Biochemist: Which surface of the target, Ena/VASP-like protein, does this nanobody cover?

The target sequence is: MASGSSICQARASVMVYDDTSKKWVPIKPGQQGFSRINIYHNTATNTFRVVGVKLQDQQVVINYSIVKGLKYNQATPTFHQWRDARQVYGLNFASKEEATTFSNAMLFALNIMNSQDGGK

The starting nanobody is: QVQLVESGGGVVQPGRSLRLSCAASGFLSGVITIGWYRQAPGKQRELVASILVSDGSINYADSVKGRFTISRDNSKNTMYLQMNSLKPEDTAVYYCATTILRGEGIYKYWGQGTQVTVSS

Structural biologist: It covers a face of beta strands, an adjoining loop and the N-terminus. The structures and changes in binding all come from prediction, with nothing measured at the bench. Residues are numbered sequentially along each chain, not by an antibody scheme.

Biochemist: What does the first trial, E104Q in CDR3, do?

Structural biologist: It ranks worse, so the start remains the working design. Glu104 lies against target Arg49, and its backbone hydrogen-bonds to target Asn63. With glutamine, the nanobody cannot be placed reliably. A negative charge beside that arginine probably matters.

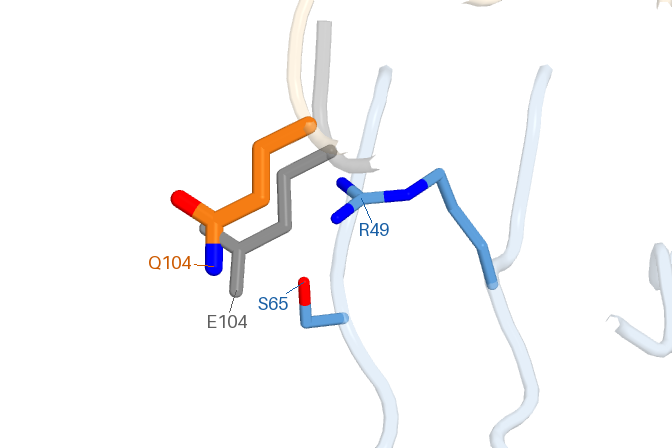
E104Q near target Arg49 and Ser65, with the old side chain gray, the new one orange and target residues blue. Throughout, dashed lines are the polar contacts of just the one model drawn; the text follows the consensus of the predictions, so the two can differ.

Biochemist: And L52Y, in CDR2?

Structural biologist: That is computed to be favorable and is carried forward. Leucine touches target Arg36 and Val53. Tyrosine keeps both, reaches target Asn38, and hydrogen-bonds to it and to the Arg36 backbone. A ring with a polar tip seems to suit this mixed surface. Elsewhere, binder Ser57 gains a hydrogen bond to Arg36, and binder Glu104 a salt bridge with target Arg49.

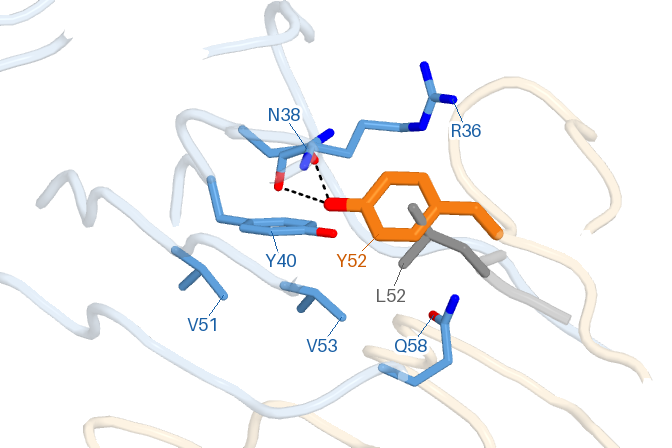
L52Y with target Arg36, Asn38 and Val53.

Biochemist: How does I32Y in CDR1 fare?

Structural biologist: It ranks far worse. Isoleucine only grazes target Tyr40, Val51 and Val53. Tyrosine presses against both valines and hydrogen-bonds to target Asn38, while binder Tyr52 loses its hold on that asparagine. The larger ring may crowd the site, though the contacts alone don't explain such a drop.

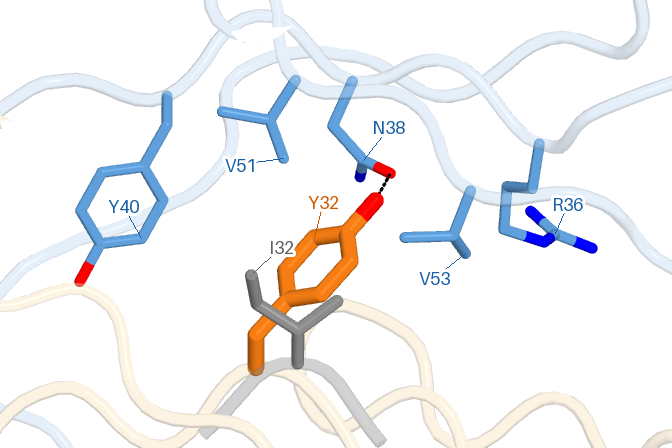
I32Y with target Asn38, Tyr40, Val51 and Val53.

Biochemist: What about D55Y in CDR2?

Structural biologist: It is predicted to destabilize the complex greatly. Asp55 rests on target Gln9 and forms a salt bridge with target Arg36, whereas the tyrosine variant has no dependable binding geometry. Lost charge, added bulk or both could be responsible.

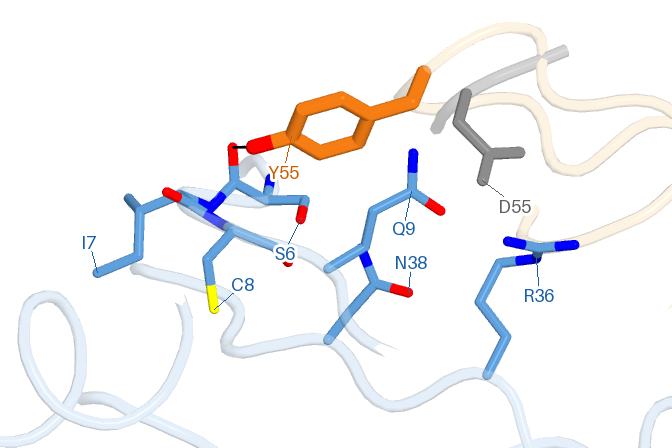
D55Y with target Gln9, Arg36 and Asn38.

Biochemist: What happens with Y52Q?

Structural biologist: This trial ranks worse. Glutamine still meets target Arg36 and hydrogen-bonds to target Gln58, but gives up tyrosine's contacts with target Asn38 and Val53. Polarity alone apparently cannot replace the ring.

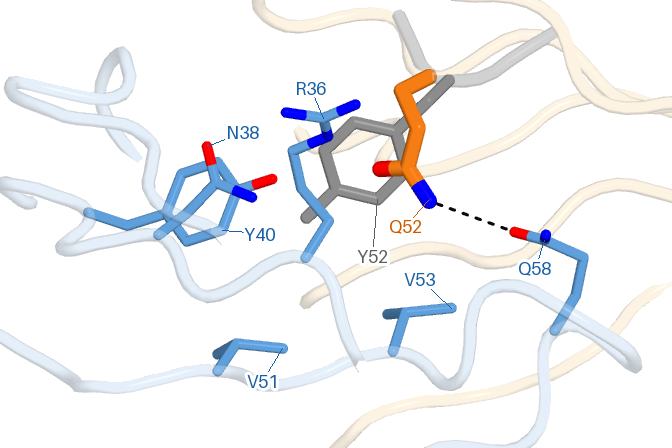
Y52Q with target Arg36, Asn38, Val53 and Gln58.

Biochemist: And T33E in CDR1?

Structural biologist: The substitution is computed to be strongly unfavorable. Threonine just brushes target Val53 and Gln58, and with glutamate the docking becomes uncertain. There may be little room here for a longer, charged side chain.

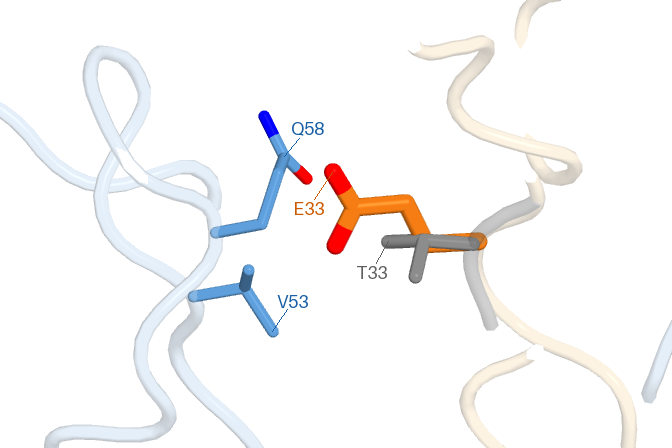
T33E laid onto the earlier design's pose, with target Val53 and Gln58.

Biochemist: What does V53Q do in the nanobody's CDR2?

Structural biologist: It ranks about the same and is not kept. Valine contacts target Ser3, while glutamine finds no lasting partner, so that contact seems to count for little.

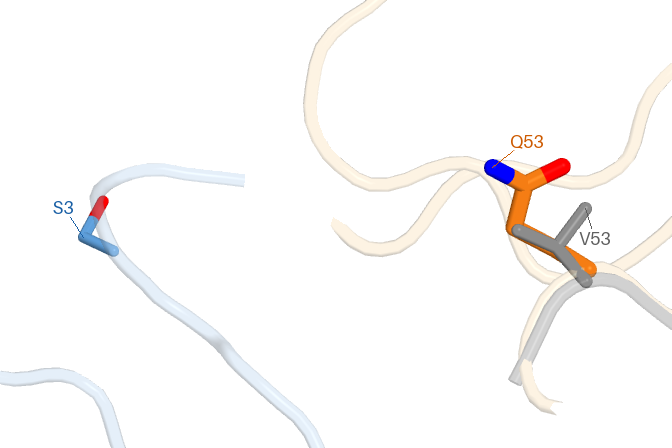
V53Q beside target Ser3.

Biochemist: And G105A in CDR3?

Structural biologist: It is computed to be neutral, so glycine stays. Glycine skims target Asn63, and alanine's added methyl makes no consistent contact.

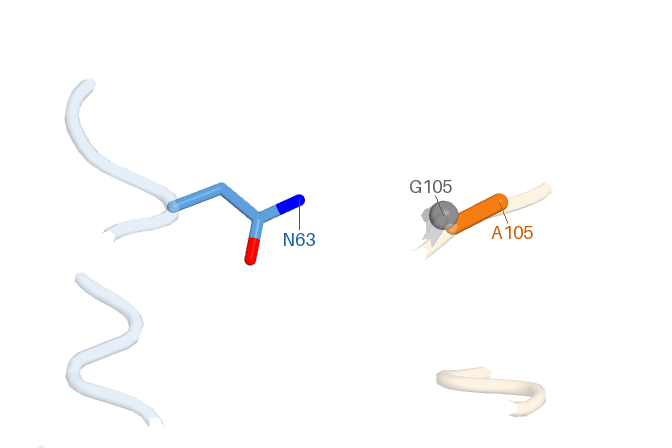
G105A beside target Asn63.

Biochemist: How about V53L?

Structural biologist: That is predicted to stabilize the complex, and it joins L52Y in the working design. Leucine retains valine's contact with target Ser3 and also reaches target Met1. The longer hydrophobic side chain plausibly makes a better partner for methionine.

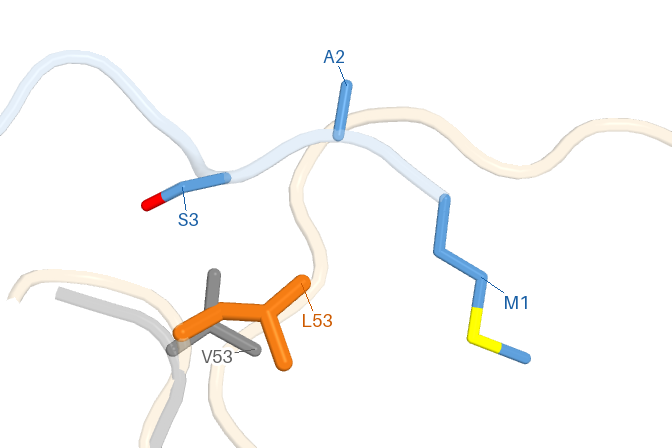
V53L with target Met1, Ala2 and Ser3.

Biochemist: What comes of E104D?

Structural biologist: The ranking is essentially unchanged, and glutamate stays. Aspartate preserves the packing and salt bridge with target Arg49 and the backbone hydrogen bond to target Asn63. Alongside E104Q, this suggests that charge matters more than length.

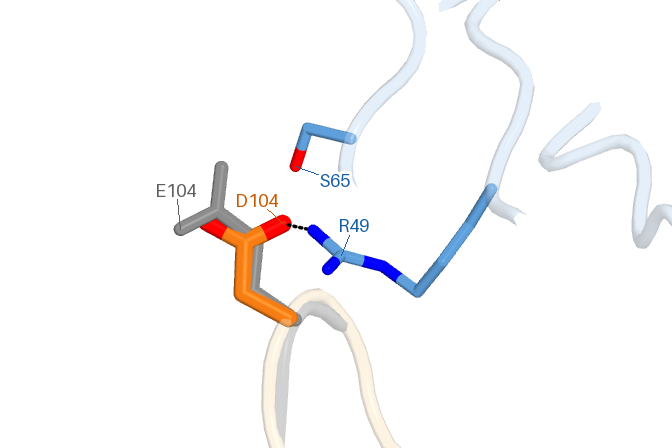
E104D with target Arg49 and Ser65.

Biochemist: And N59V in CDR2?

Structural biologist: It ranks far better and enters the working design. Asparagine hydrogen-bonds to the backbone of target Leu55, while valine hardly reaches that residue or target Gln58. The gains appear elsewhere. Binder Tyr52 trades its contacts with target Asn38 for packing against Leu55 and a hydrogen bond to the backbone of target Val53, and binder Ile32 settles against target Tyr40. Releasing the asparagine's bond may let the nanobody seat better.

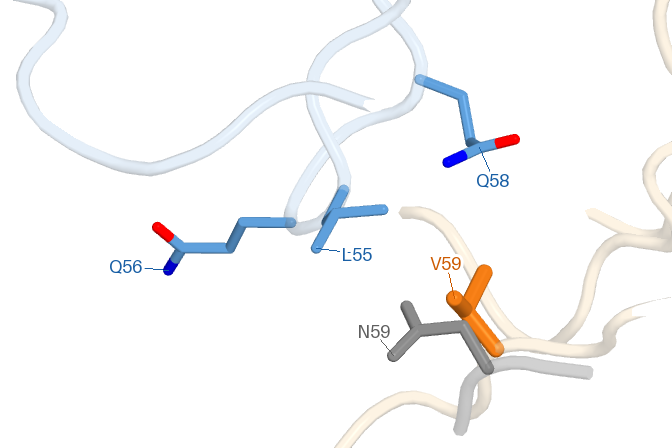
N59V with target Leu55, Gln56 and Gln58.

Biochemist: What does S29I do in CDR1?

Structural biologist: Predicted stability is about the same, so serine remains. Either residue makes only glancing contact with target Ala2.

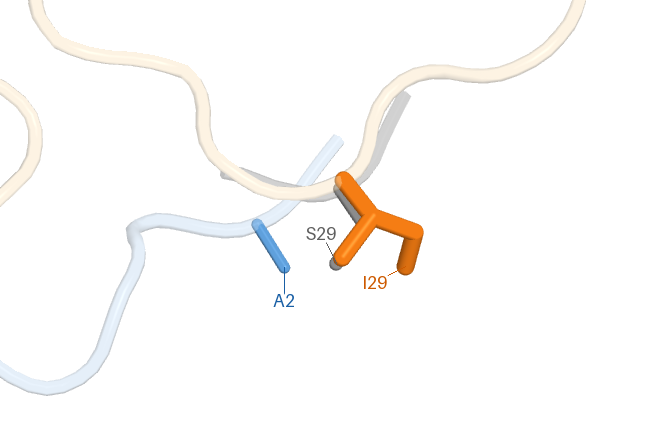
S29I beside target Ala2.

Biochemist: How does Y52N fare?

Structural biologist: It is computed to be highly unfavorable. Tyrosine now spans target Arg36, Val53, Leu55 and Gln58, hydrogen-bonding to Gln58 and the Val53 backbone. Asparagine scarcely reaches Arg36. Binder Ile32 also loses target Tyr40, and binder Leu53 loses target Ala2, suggesting that the ring helps position its neighbors.

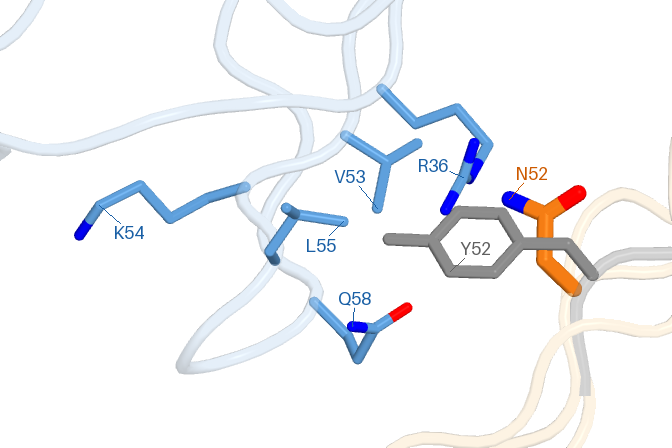
Y52N with target Arg36, Val53, Leu55 and Gln58.

Biochemist: What about S57R in CDR2?

Structural biologist: It ranks about level with the working design and is not adopted. Serine hydrogen-bonds to target Arg36. Arginine lies against that residue instead, bringing two positive charges together, so packing and repulsion may offset each other.

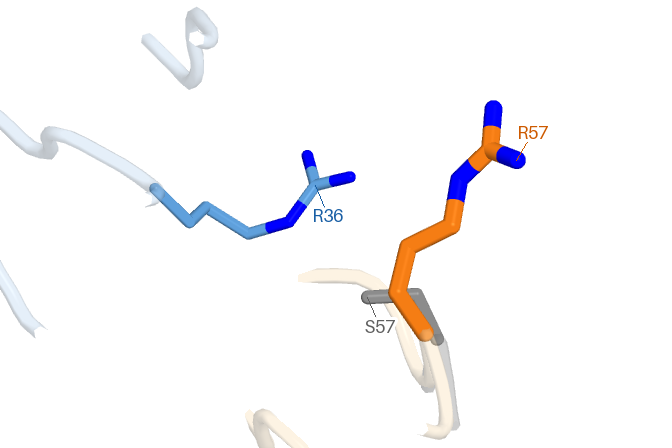
S57R beside target Arg36.

Biochemist: And L53V, back to valine?

Structural biologist: The reversal is predicted to destabilize the complex, so leucine stays. Leu53 covers target Met1, Ala2 and Ser3, whereas valine here holds none of them steadily. Binder Leu28 also loses Met1, and both it and binder Gly30 lose backbone hydrogen bonds to Ala2. Leucine seems to hold the target's N-terminus against CDR1.

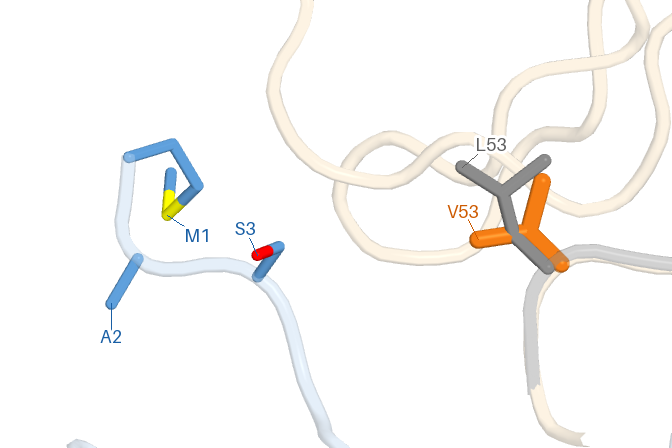
L53V with target Met1, Ala2 and Ser3.

Biochemist: What happens with K108Q in CDR3?

Structural biologist: The computed effect is neutral, and lysine is retained. It only brushes target Gln58, and the new glutamine has no regular partner. Binder Tyr52 loses its hydrogen bond to the backbone of target Val53, at no evident cost.

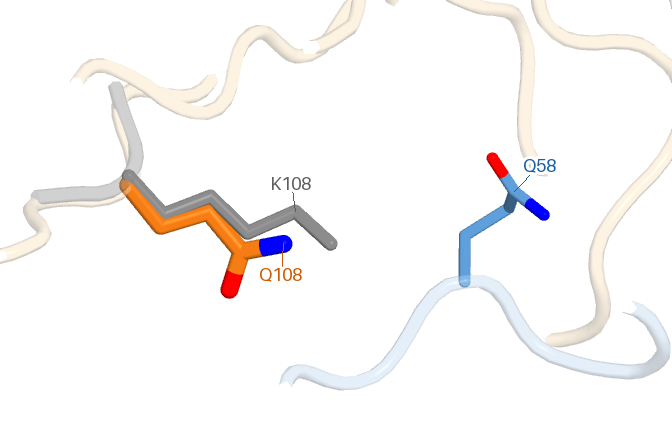
K108Q beside target Gln58.

Biochemist: Which design is best overall?

Structural biologist: The one carrying L52Y, V53L and N59V, which ranks far better than the start and has a confidently predicted interface.

Its sequence is: QVQLVESGGGVVQPGRSLRLSCAASGFLSGVITIGWYRQAPGKQRELVASIYLSDGSIVYADSVKGRFTISRDNSKNTMYLQMNSLKPEDTAVYYCATTILRGEGIYKYWGQGTQVTVSS

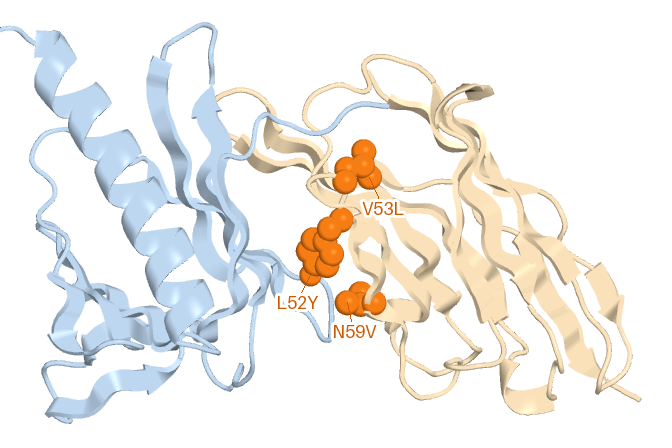
The final complex, with the target pale blue, the binder pale orange and side chains that differ from the start as orange spheres.

Biochemist: So what does this target want from a binder?

Structural biologist: In CDR2, the predictions favor tyrosine at 52, spanning target Arg36, Val53, Leu55 and Gln58, and leucine at 53 against the target's N-terminus, which the CDR1 backbone also holds. At 59 they prefer valine to asparagine, apparently for the fit it allows elsewhere.

They also favor acidic side chains facing the target's arginines: binder Asp55 opposite Arg36, and glutamate or aspartate at 104 opposite Arg49. Binder Leu101 lies on target Tyr40 and Arg49, and binder Ile106 on target Val51, Val60 and Asn63, though no trial tests either.

The predictions argue against removing those negative charges, putting a smaller amide at 52, or introducing tyrosine at 32 or glutamate at 33. The substitutions tried at binder positions 29, 57, 105 and 108 make little computed difference.